The target is a Streptomyces protein of the peptidase inhibitor I36 family, possibly a single domain of it. The site is a patch of strands and loops, and the binder is a nanobody, numbered sequentially along its chain.

Target: MKDKMIISKRAVQTAVAVACAVFGLAGPASASTAGANACTSGNSCASISGLTGHAAANNNGADCAYKNLCLYTGTNYTGTRYDLYSCKTYYLLKWYGNGSYVNNETANAVANYYDENGGYLHSDVPGMKSGQMDYSPVWSVRNC

Starting binder: EVQLVESGGGLVQAGGSLRLSCVASGINISTNLIAWYRQPPGNERDWVATIERGQIFYADSVKGRFTVSRDNAKNTLYLQMNSLEPEDTATYYCWDAQHDIWGQGTLVTVSS

Co-folded model of the target and the binder:
């Protein structure tokens, strides 16, 4: 589950998307709207809990090493690449837009993607890649 | 019991066409992720195409030449292969990812 930000993901996107908490919206008026837009749409603030991102090599996903599922914050295998190696559930933080993926896992692995309520969204399998994936509903990925 | 059975393979000349079938039993292909893979002689298995919830994905090497379709009434997935090249020679398999079940494979040989 994507931390408490999951609950506010839609509210942030619909309610002017101020990054400050409700109290922050009422607090410092001078800091309100400009900063909020940077982390309320797209993938500029995206991360995966417990992983370090790497700058994508912009080579059509050839930088995704064998045995990994690689999630990219940019479309067409650009932006920041996250390498999901271990068989476990990974939680996506602030992925609000389109990105991409390369599944370079070992045979018979399946990556399963879930929404904020644990509802199934998508799967990909070894050898699959897509230059466009809407990550906005995605809260977790189980890579096994 | 879940089973997948491929058919439609054979010998075809370069530039030709074939349609492969994957008949499923024990599952509903409209709700499962089903993928086509191929194994060239002496090589590892390569991903070809996937259908998942009505979306279809293709490997770059087959885009524009291969088309996946399905007939839900017959519980059958098809792979239409056009403009075949000798490099397409392989045993073609369908795979149900949710159950980890493979078909027996169907051999496609493309002669030059």
């Amino acid at each position: 589950m994507k931390d408490k930000m999951i609950i506010s993901k839609r509210a942030v996107q619909t309610a002017v998307a101020v990054a400050c908490a409700v109290f922050g919206l009422a607090g410092p008026a001078s800091a309100s709207t400009a900063g909020a837009n940077a982390c309320t749409s797209g993938n500029s603030c995206a991360s995966i809990s417990g992983l370090t991102g790497h700058a994508a090599a912009n080579n059509n996903g050839a930088d995704c090493a064998y045995k990994n599922l690689c999630l990219y914050t940019g479309t067409n295998y650009t932006g920041t690449r996250y390498d999901l190696y271990s068989c476990k559930t990974y939680y996506l933080l602030k992925w609000y837009g389109n990105g991409s993926y390369v599944n370079n896992e070992t045979a018979n692995a399946v990556a399963n993607y879930y929404d904020e309520n644990g509802g199934y969204l998508h799967s990909d399998v070894p050898g699959m890649k897509s230059g466009q994936m809407d990550y906005s509903p995605v809260w977790s990925v189980r890579n096994c | 019991e879940v089973q997948l059975v491929e058919s439609g393979g054979g010998l075809v000349q370069a530039g030709g066409s074939l349609r492969l079938s994957c008949v499923a039993s024990g599952i509903n292909i409209s709700t499962n992720l089903i993928a086509w893979y191929r194994q060239p002689p002496g090589n590892e298995r390569d991903w070809v195409a996937t259908i998942e919830r009505g979306q279809i994905f293709y490997a770059d090497s087959v885009k524009g030449r291969f088309t996946v379709s399905r007939d839900n009434a017959k519980n059958t997935l098809y792979l239409q292969m056009n403009s075949l090249e000798p490099e397409d020679t392989a045993t073609y398999y369908c795979w149900d990812a949710q159950h980890d079940i493979w078909g027996q494979g169907t051999l496609v040989t493309v002669s030059s």

The target offers Tyr120, His122, Ser123 and Met128 on one side of the site, and Asn108, Val110 and Val125 on the other. All structures and binding effects here come from computation, not measurement. Each step modifies the parent, meaning the best design so far. Substituted residues belong to the binder, and the residues they touch belong to the target.

## Step 1: positions 52, 97 and 100

We change glutamate 52 to arginine, alanine 97 to isoleucine and aspartate 100 to asparagine. Glu52, in CDR2, hydrogen-bonds to Tyr120, His122 and the Ser123 backbone. In CDR3, Ala97 grazes Val110 and Asp100 rests against Asn108.

Following these substitutions, the binder is predicted to bind far more weakly, and no reliable pose emerges. Arginine cannot accept hydrogen bonds as glutamate does, which makes it a plausible cause.

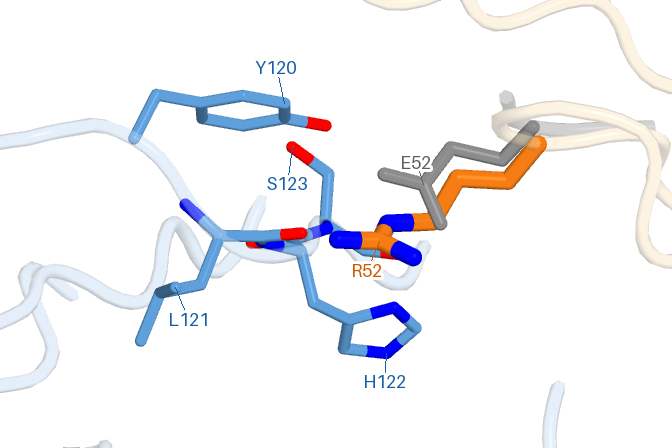
Glutamate 52 to arginine, overlaid on the parent's pose near Tyr120, His122 and Ser123, with the old side chain gray, the new one orange and target residues blue. Only one of the repeated predictions is pictured each time, with dashes for its possible hydrogen bonds; the text follows the consensus of the predictions, so the two can differ.

## Step 2: positions 50 and 53

Within CDR2, we change threonine 50 to isoleucine and arginine 53 to threonine. Thr50 lies against Met128, and Arg53 against Tyr120.

The pair yields a much looser predicted binder, with no dependable placement. Isoleucine may crowd Met128, or threonine may fall short of Tyr120.

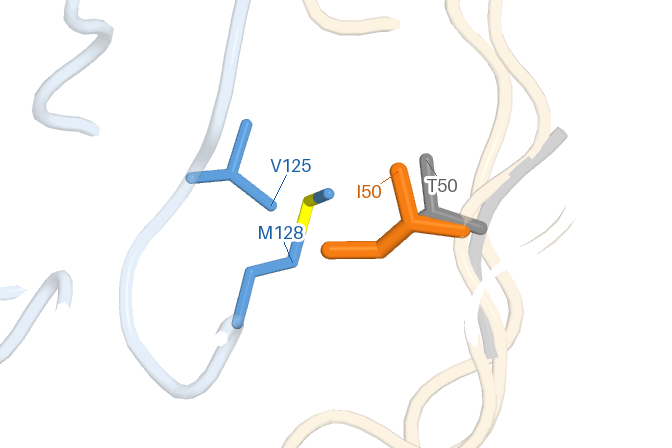
Threonine 50 to isoleucine, overlaid on the parent's pose near Val125 and Met128.

## Step 3: positions 53 and 57

We change arginine 53 to tryptophan and phenylalanine 57 to leucine. These CDR2 residues touch Tyr120 and Met128, respectively.

Relative to the parent, predicted affinity falls sharply, and the pose is uncertain. Methionine packs well against aromatic rings, so losing the ring at 57 may contribute.

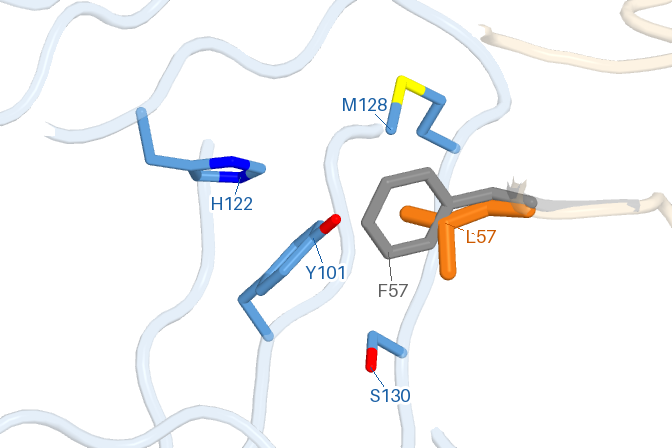
Phenylalanine 57 to leucine, overlaid on the parent's pose near His122 and Met128.

## Step 4: positions 31, 32 and 54

We change threonine 31 to asparagine and asparagine 32 to serine in CDR1, and glycine 54 to serine in CDR2. None makes lasting contact with the target.

With these substitutions, the binder is predicted to bind more strongly, and it becomes the parent. The new residues make no lasting contact either, so direct contacts do not explain the gain.

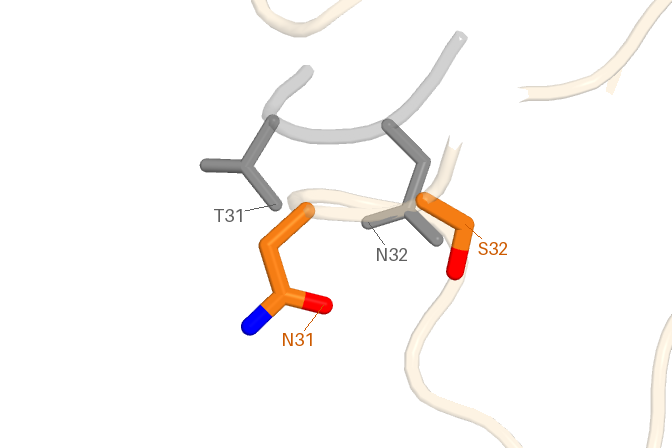
Threonine 31 to asparagine and asparagine 32 to serine, with no target residue close enough to draw.

## Step 5: positions 33 and 100

We change leucine 33 to methionine and aspartate 100 to glutamate. Leu33, in CDR1, touches Val125, while Asp100 now hydrogen-bonds to Asn108.

The result is a far looser binder in the prediction, without a trustworthy pose. Both side chains grow longer and may overshoot their partners.

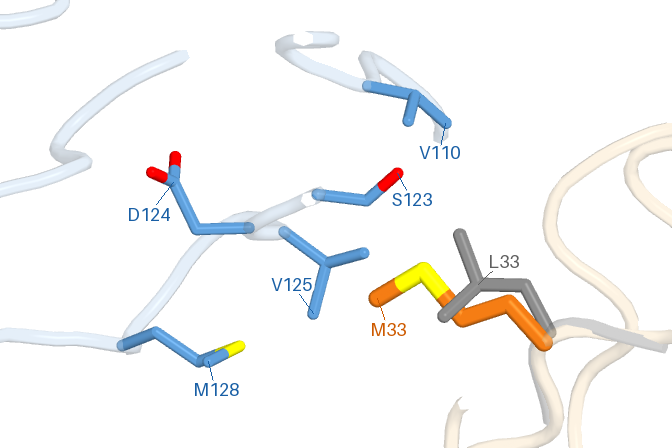
Leucine 33 to methionine, overlaid on the parent's pose near Ser123 and Val125.

## Step 6: positions 33 and 50

We change leucine 33 to phenylalanine and threonine 50 to aspartate. The old residues meet Val125 and Met128, respectively.

Against the parent, computed affinity drops steeply, and the binder finds no clear placement. The ring may be too bulky, and a charge probably sits poorly beside methionine.

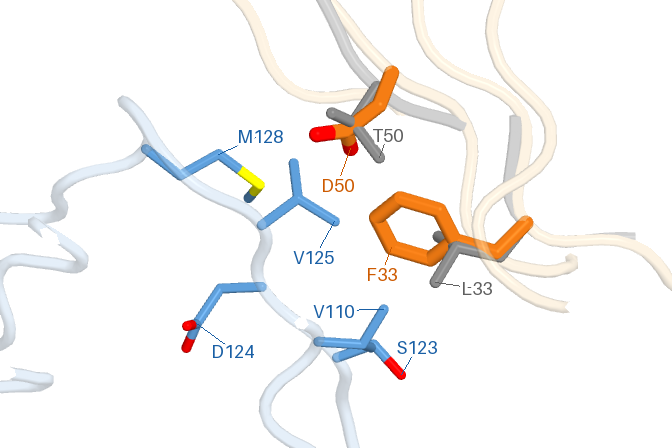
Leucine 33 to phenylalanine and threonine 50 to aspartate, overlaid on the parent's pose near Val125 and Met128.

## Step 7: positions 50 and 95

We change threonine 50 to glutamate and tryptophan 95 to proline. Thr50 touches Met128, and Trp95, in CDR3, spans Asn108 and Val125.

After this, the binder is expected to bind much more weakly, with its pose unresolved. Another charge beside Met128 may be costly, and proline could distort the backbone as well as remove a broad contact.

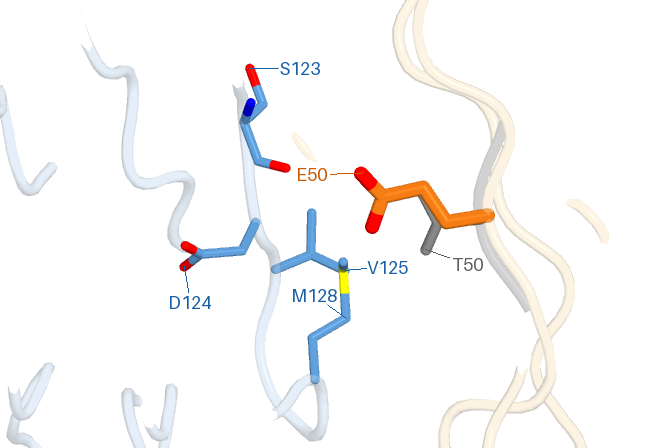
Threonine 50 to glutamate, overlaid on the parent's pose near Val125 and Met128.

## Step 8: positions 57 and 97

We change phenylalanine 57 to glutamine and alanine 97 to valine. Phe57 covers His122 and Met128, while Ala97 just brushes Val110 and Val125.

These substitutions yield a looser predicted binder. Gln57 keeps Met128 and hydrogen-bonds to Tyr101 but leaves His122, and Val97 settles against both valines. The added contacts apparently fail to make up for the ring.

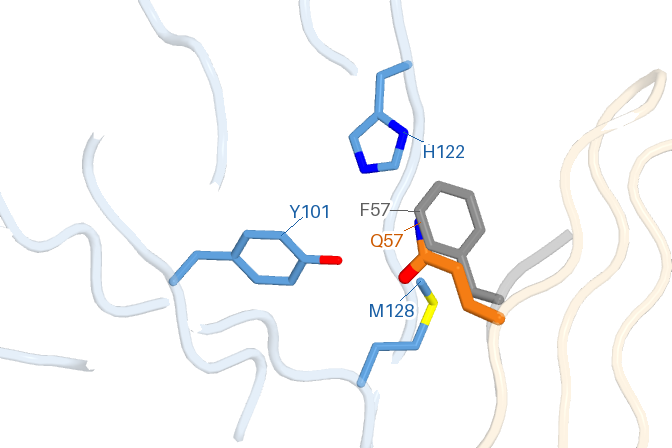
Phenylalanine 57 to glutamine, near Tyr101, His122 and Met128.

## Step 9: positions 57 and 100

We change phenylalanine 57 to leucine, at the contact with His122 and Met128, and aspartate 100 to glutamate, at the hydrogen bond to Asn108.

Compared with the parent, predicted affinity is far lower, and no pose is convincing. Each substitution has appeared in an earlier large loss, but neither has been tested alone.

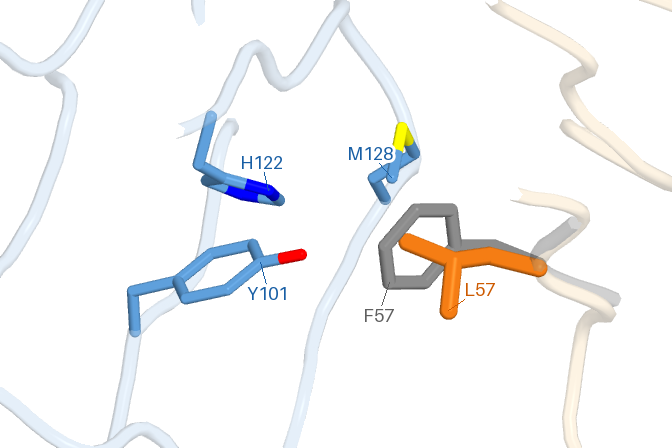
Phenylalanine 57 to leucine, near Tyr101, His122 and Met128.

## Step 10: positions 33, 53 and 57

We change leucine 33 to alanine, arginine 53 to leucine and phenylalanine 57 to asparagine. Leu33 touches Val125, Arg53 touches Tyr120, and Phe57 touches His122 and Met128.

Following these changes, modelled binding is much weaker and the placement unreliable. All three side chains shrink, probably removing too much contact surface.

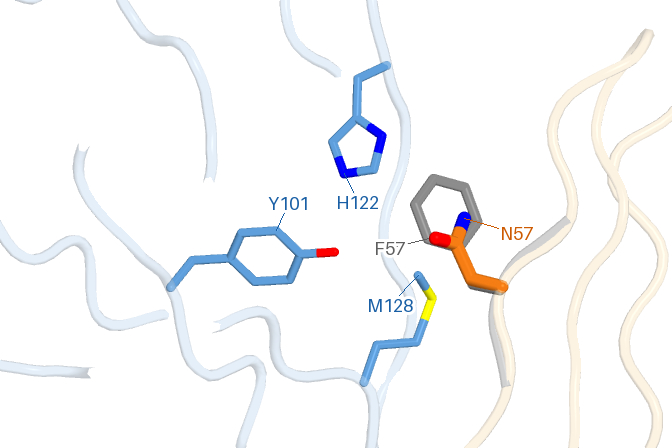
Phenylalanine 57 to asparagine, overlaid on the parent's pose near His122 and Met128.

## Step 11: positions 53 and 95

We change arginine 53 to histidine and tryptophan 95 to alanine. Arg53 leans on Tyr120, and Trp95 on Asn108 and Val125.

Together they give a looser predicted binder. His53 still reaches Tyr120, but Ala95 loses both partners, and the hydrogen bond from Asp100 to Asn108 disappears. The missing tryptophan is the likelier cause.

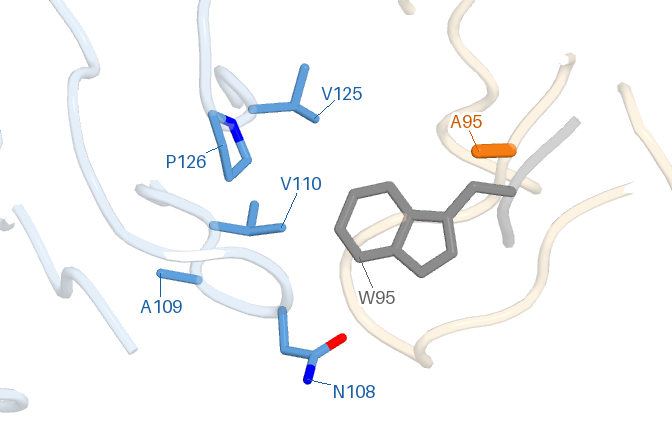
Tryptophan 95 to alanine, near Asn108 and Val125.

## Step 12: positions 52 and 57

We change glutamate 52 to methionine and phenylalanine 57 to leucine. Glu52 hydrogen-bonds to Tyr120, His122 and the Ser123 backbone, and Phe57 lies over His122 and Met128.

With the parent as baseline, computed affinity falls a long way, leaving no credible pose. Methionine is unlikely to sustain those hydrogen bonds, and the ring is lost too.

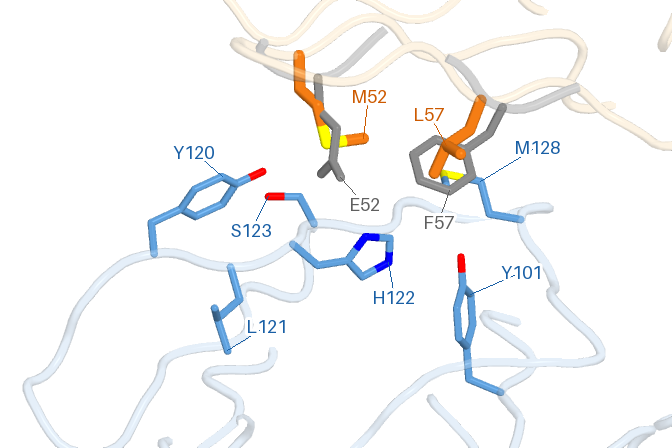
Glutamate 52 to methionine and phenylalanine 57 to leucine, near Tyr120, His122, Ser123 and Met128.

## Step 13: positions 57 and 100

We change phenylalanine 57 to tyrosine and aspartate 100 to asparagine. Phe57 contacts His122 and Met128, and Asp100 hydrogen-bonds to Asn108.

The binder is now predicted to bind more strongly, and both substitutions carry forward. Tyr57 keeps the ring contacts and adds a hydrogen bond to His122, while Asn100 still touches Asn108 but loses its bond. The new hydroxyl is the likelier source of the gain.

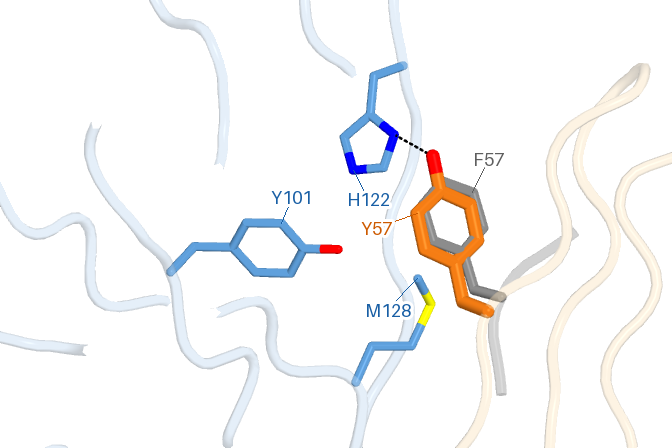
Phenylalanine 57 to tyrosine, near His122 and Met128.

## Step 14: positions 33 and 52

We change leucine 33 to valine and glutamate 52 to aspartate. In this parent Leu33 touches Ser123, and Glu52 bonds to Tyr120, His122 and the Ser123 backbone.

The pair yields a tighter predicted binder, which becomes the parent. Val33 keeps Ser123. Asp52 gives up His122 but retains its other hydrogen bonds and packs against Tyr120, and Ala97 now presses on Val110. Shorter side chains may let the surfaces sit closer.

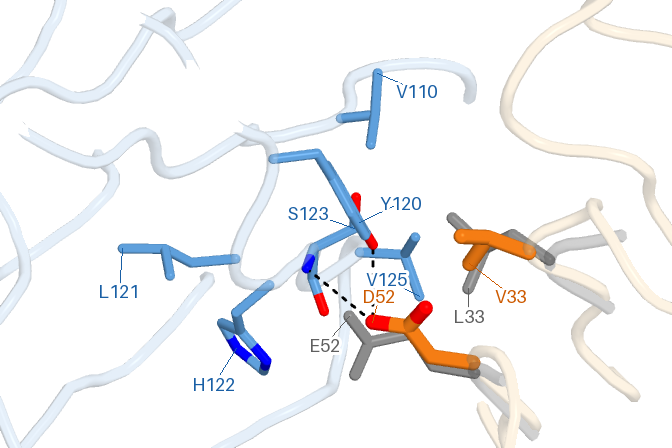
Glutamate 52 to aspartate and leucine 33 to valine, near Tyr120, His122 and Ser123.

## Step 15: positions 33, 52 and 97

We change valine 33 to alanine, aspartate 52 to asparagine and alanine 97 to serine. Val33 meets Ser123, Asp52 bonds to Tyr120 and the Ser123 backbone, and Ala97 meets Val110.

Relative to the parent, expected affinity drops heavily, and the pose is in doubt. Lost bulk at 33, lost charge at 52 or a hydroxyl facing Val110 could each contribute.

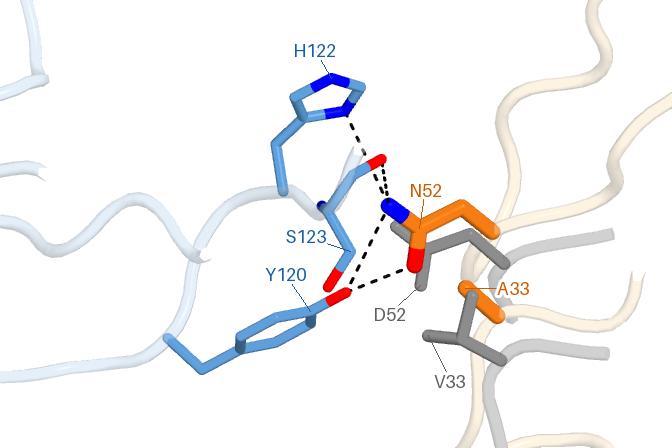
Aspartate 52 to asparagine and valine 33 to alanine, near Tyr120, His122 and Ser123.

## Step 16: positions 28, 52 and 57

We change asparagine 28 to aspartate, aspartate 52 to glutamine and tyrosine 57 to phenylalanine. Asn28, in CDR1, has no lasting contact. Asp52 bonds to Tyr120 and the Ser123 backbone, and Tyr57 to His122.

Following these substitutions, predicted binding is weaker. Asp28 stays clear of the target, Gln52 keeps both hydrogen bonds, and Phe57 keeps its packing but loses the bond to His122. The missing hydroxyl, or the missing charge at 52, may be responsible.

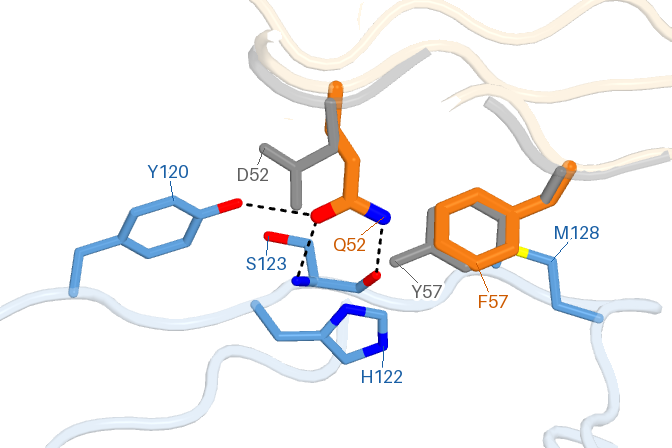
Aspartate 52 to glutamine and tyrosine 57 to phenylalanine, near Tyr120, His122, Ser123 and Met128.

## Step 17: positions 53, 57 and 100

We change arginine 53 to glycine, tyrosine 57 to tryptophan and asparagine 100 to valine. Arg53 touches Tyr120, Tyr57 covers Met128 and bonds to His122, and Asn100 touches Asn108.

This set yields a far looser predicted binder. Val100 and Trp57 preserve the packing, but the bond to His122 is gone and Gly53 cannot reach Tyr120. Those two losses probably add up.

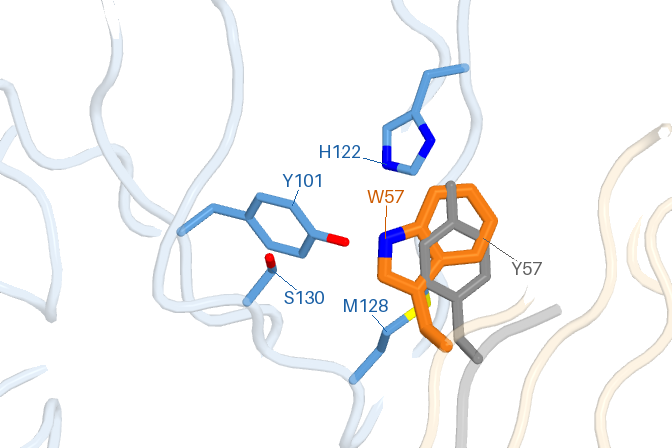
Tyrosine 57 to tryptophan, near His122 and Met128.

## What the target wants

The best design is that of step 14, carrying Asn31, Ser32, Val33, Asp52, Ser54, Tyr57 and Asn100. It is predicted to bind far better than the start, with a confidently modelled interface.

Final binder: EVQLVESGGGLVQAGGSLRLSCVASGINISNSVIAWYRQPPGNERDWVATIDRSQIYYADSVKGRFTVSRDNAKNTLYLQMNSLEPEDTATYYCWDAQHNIWGQGTLVTVSS

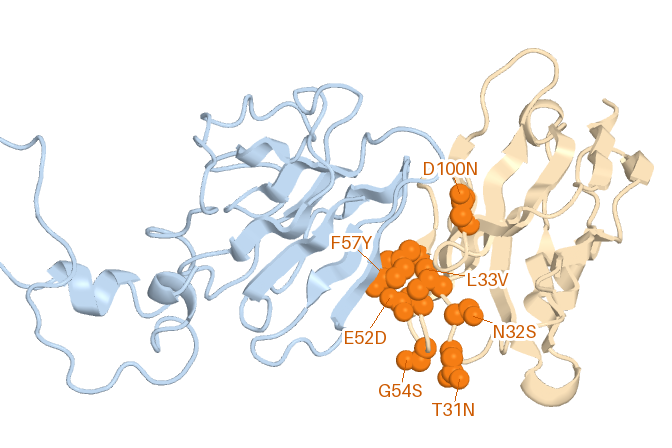
The final complex, with the target pale blue, the binder pale orange and side chains that differ from the start as orange spheres.

Because substitutions always came in groups, single-position preferences are inferences. In CDR2, the predictions favor an acid at 52, aspartate in the best design, to bond with Tyr120 and the Ser123 backbone. They also favor tyrosine at 57 for His122 and Met128, a small uncharged threonine at 50 beside Met128, and arginine at 53 against Tyr120.

Elsewhere, they favor a modest branched side chain at 33 against Ser123, tryptophan at 95 across Asn108 and Val125, alanine at 97 against Val110, and asparagine or aspartate at 100 beside Asn108. The binder's framework, never varied, also contributes: Tyr37 bonds to the Pro126 backbone, Trp47 covers Gly127 and Met128, and Trp102 bonds to Asn108.

The predictions argue against removing the acid at 52 or the rings at 57 and 95, replacing Thr50 or Arg53, putting alanine, methionine or phenylalanine at 33, and lengthening position 100 to glutamate.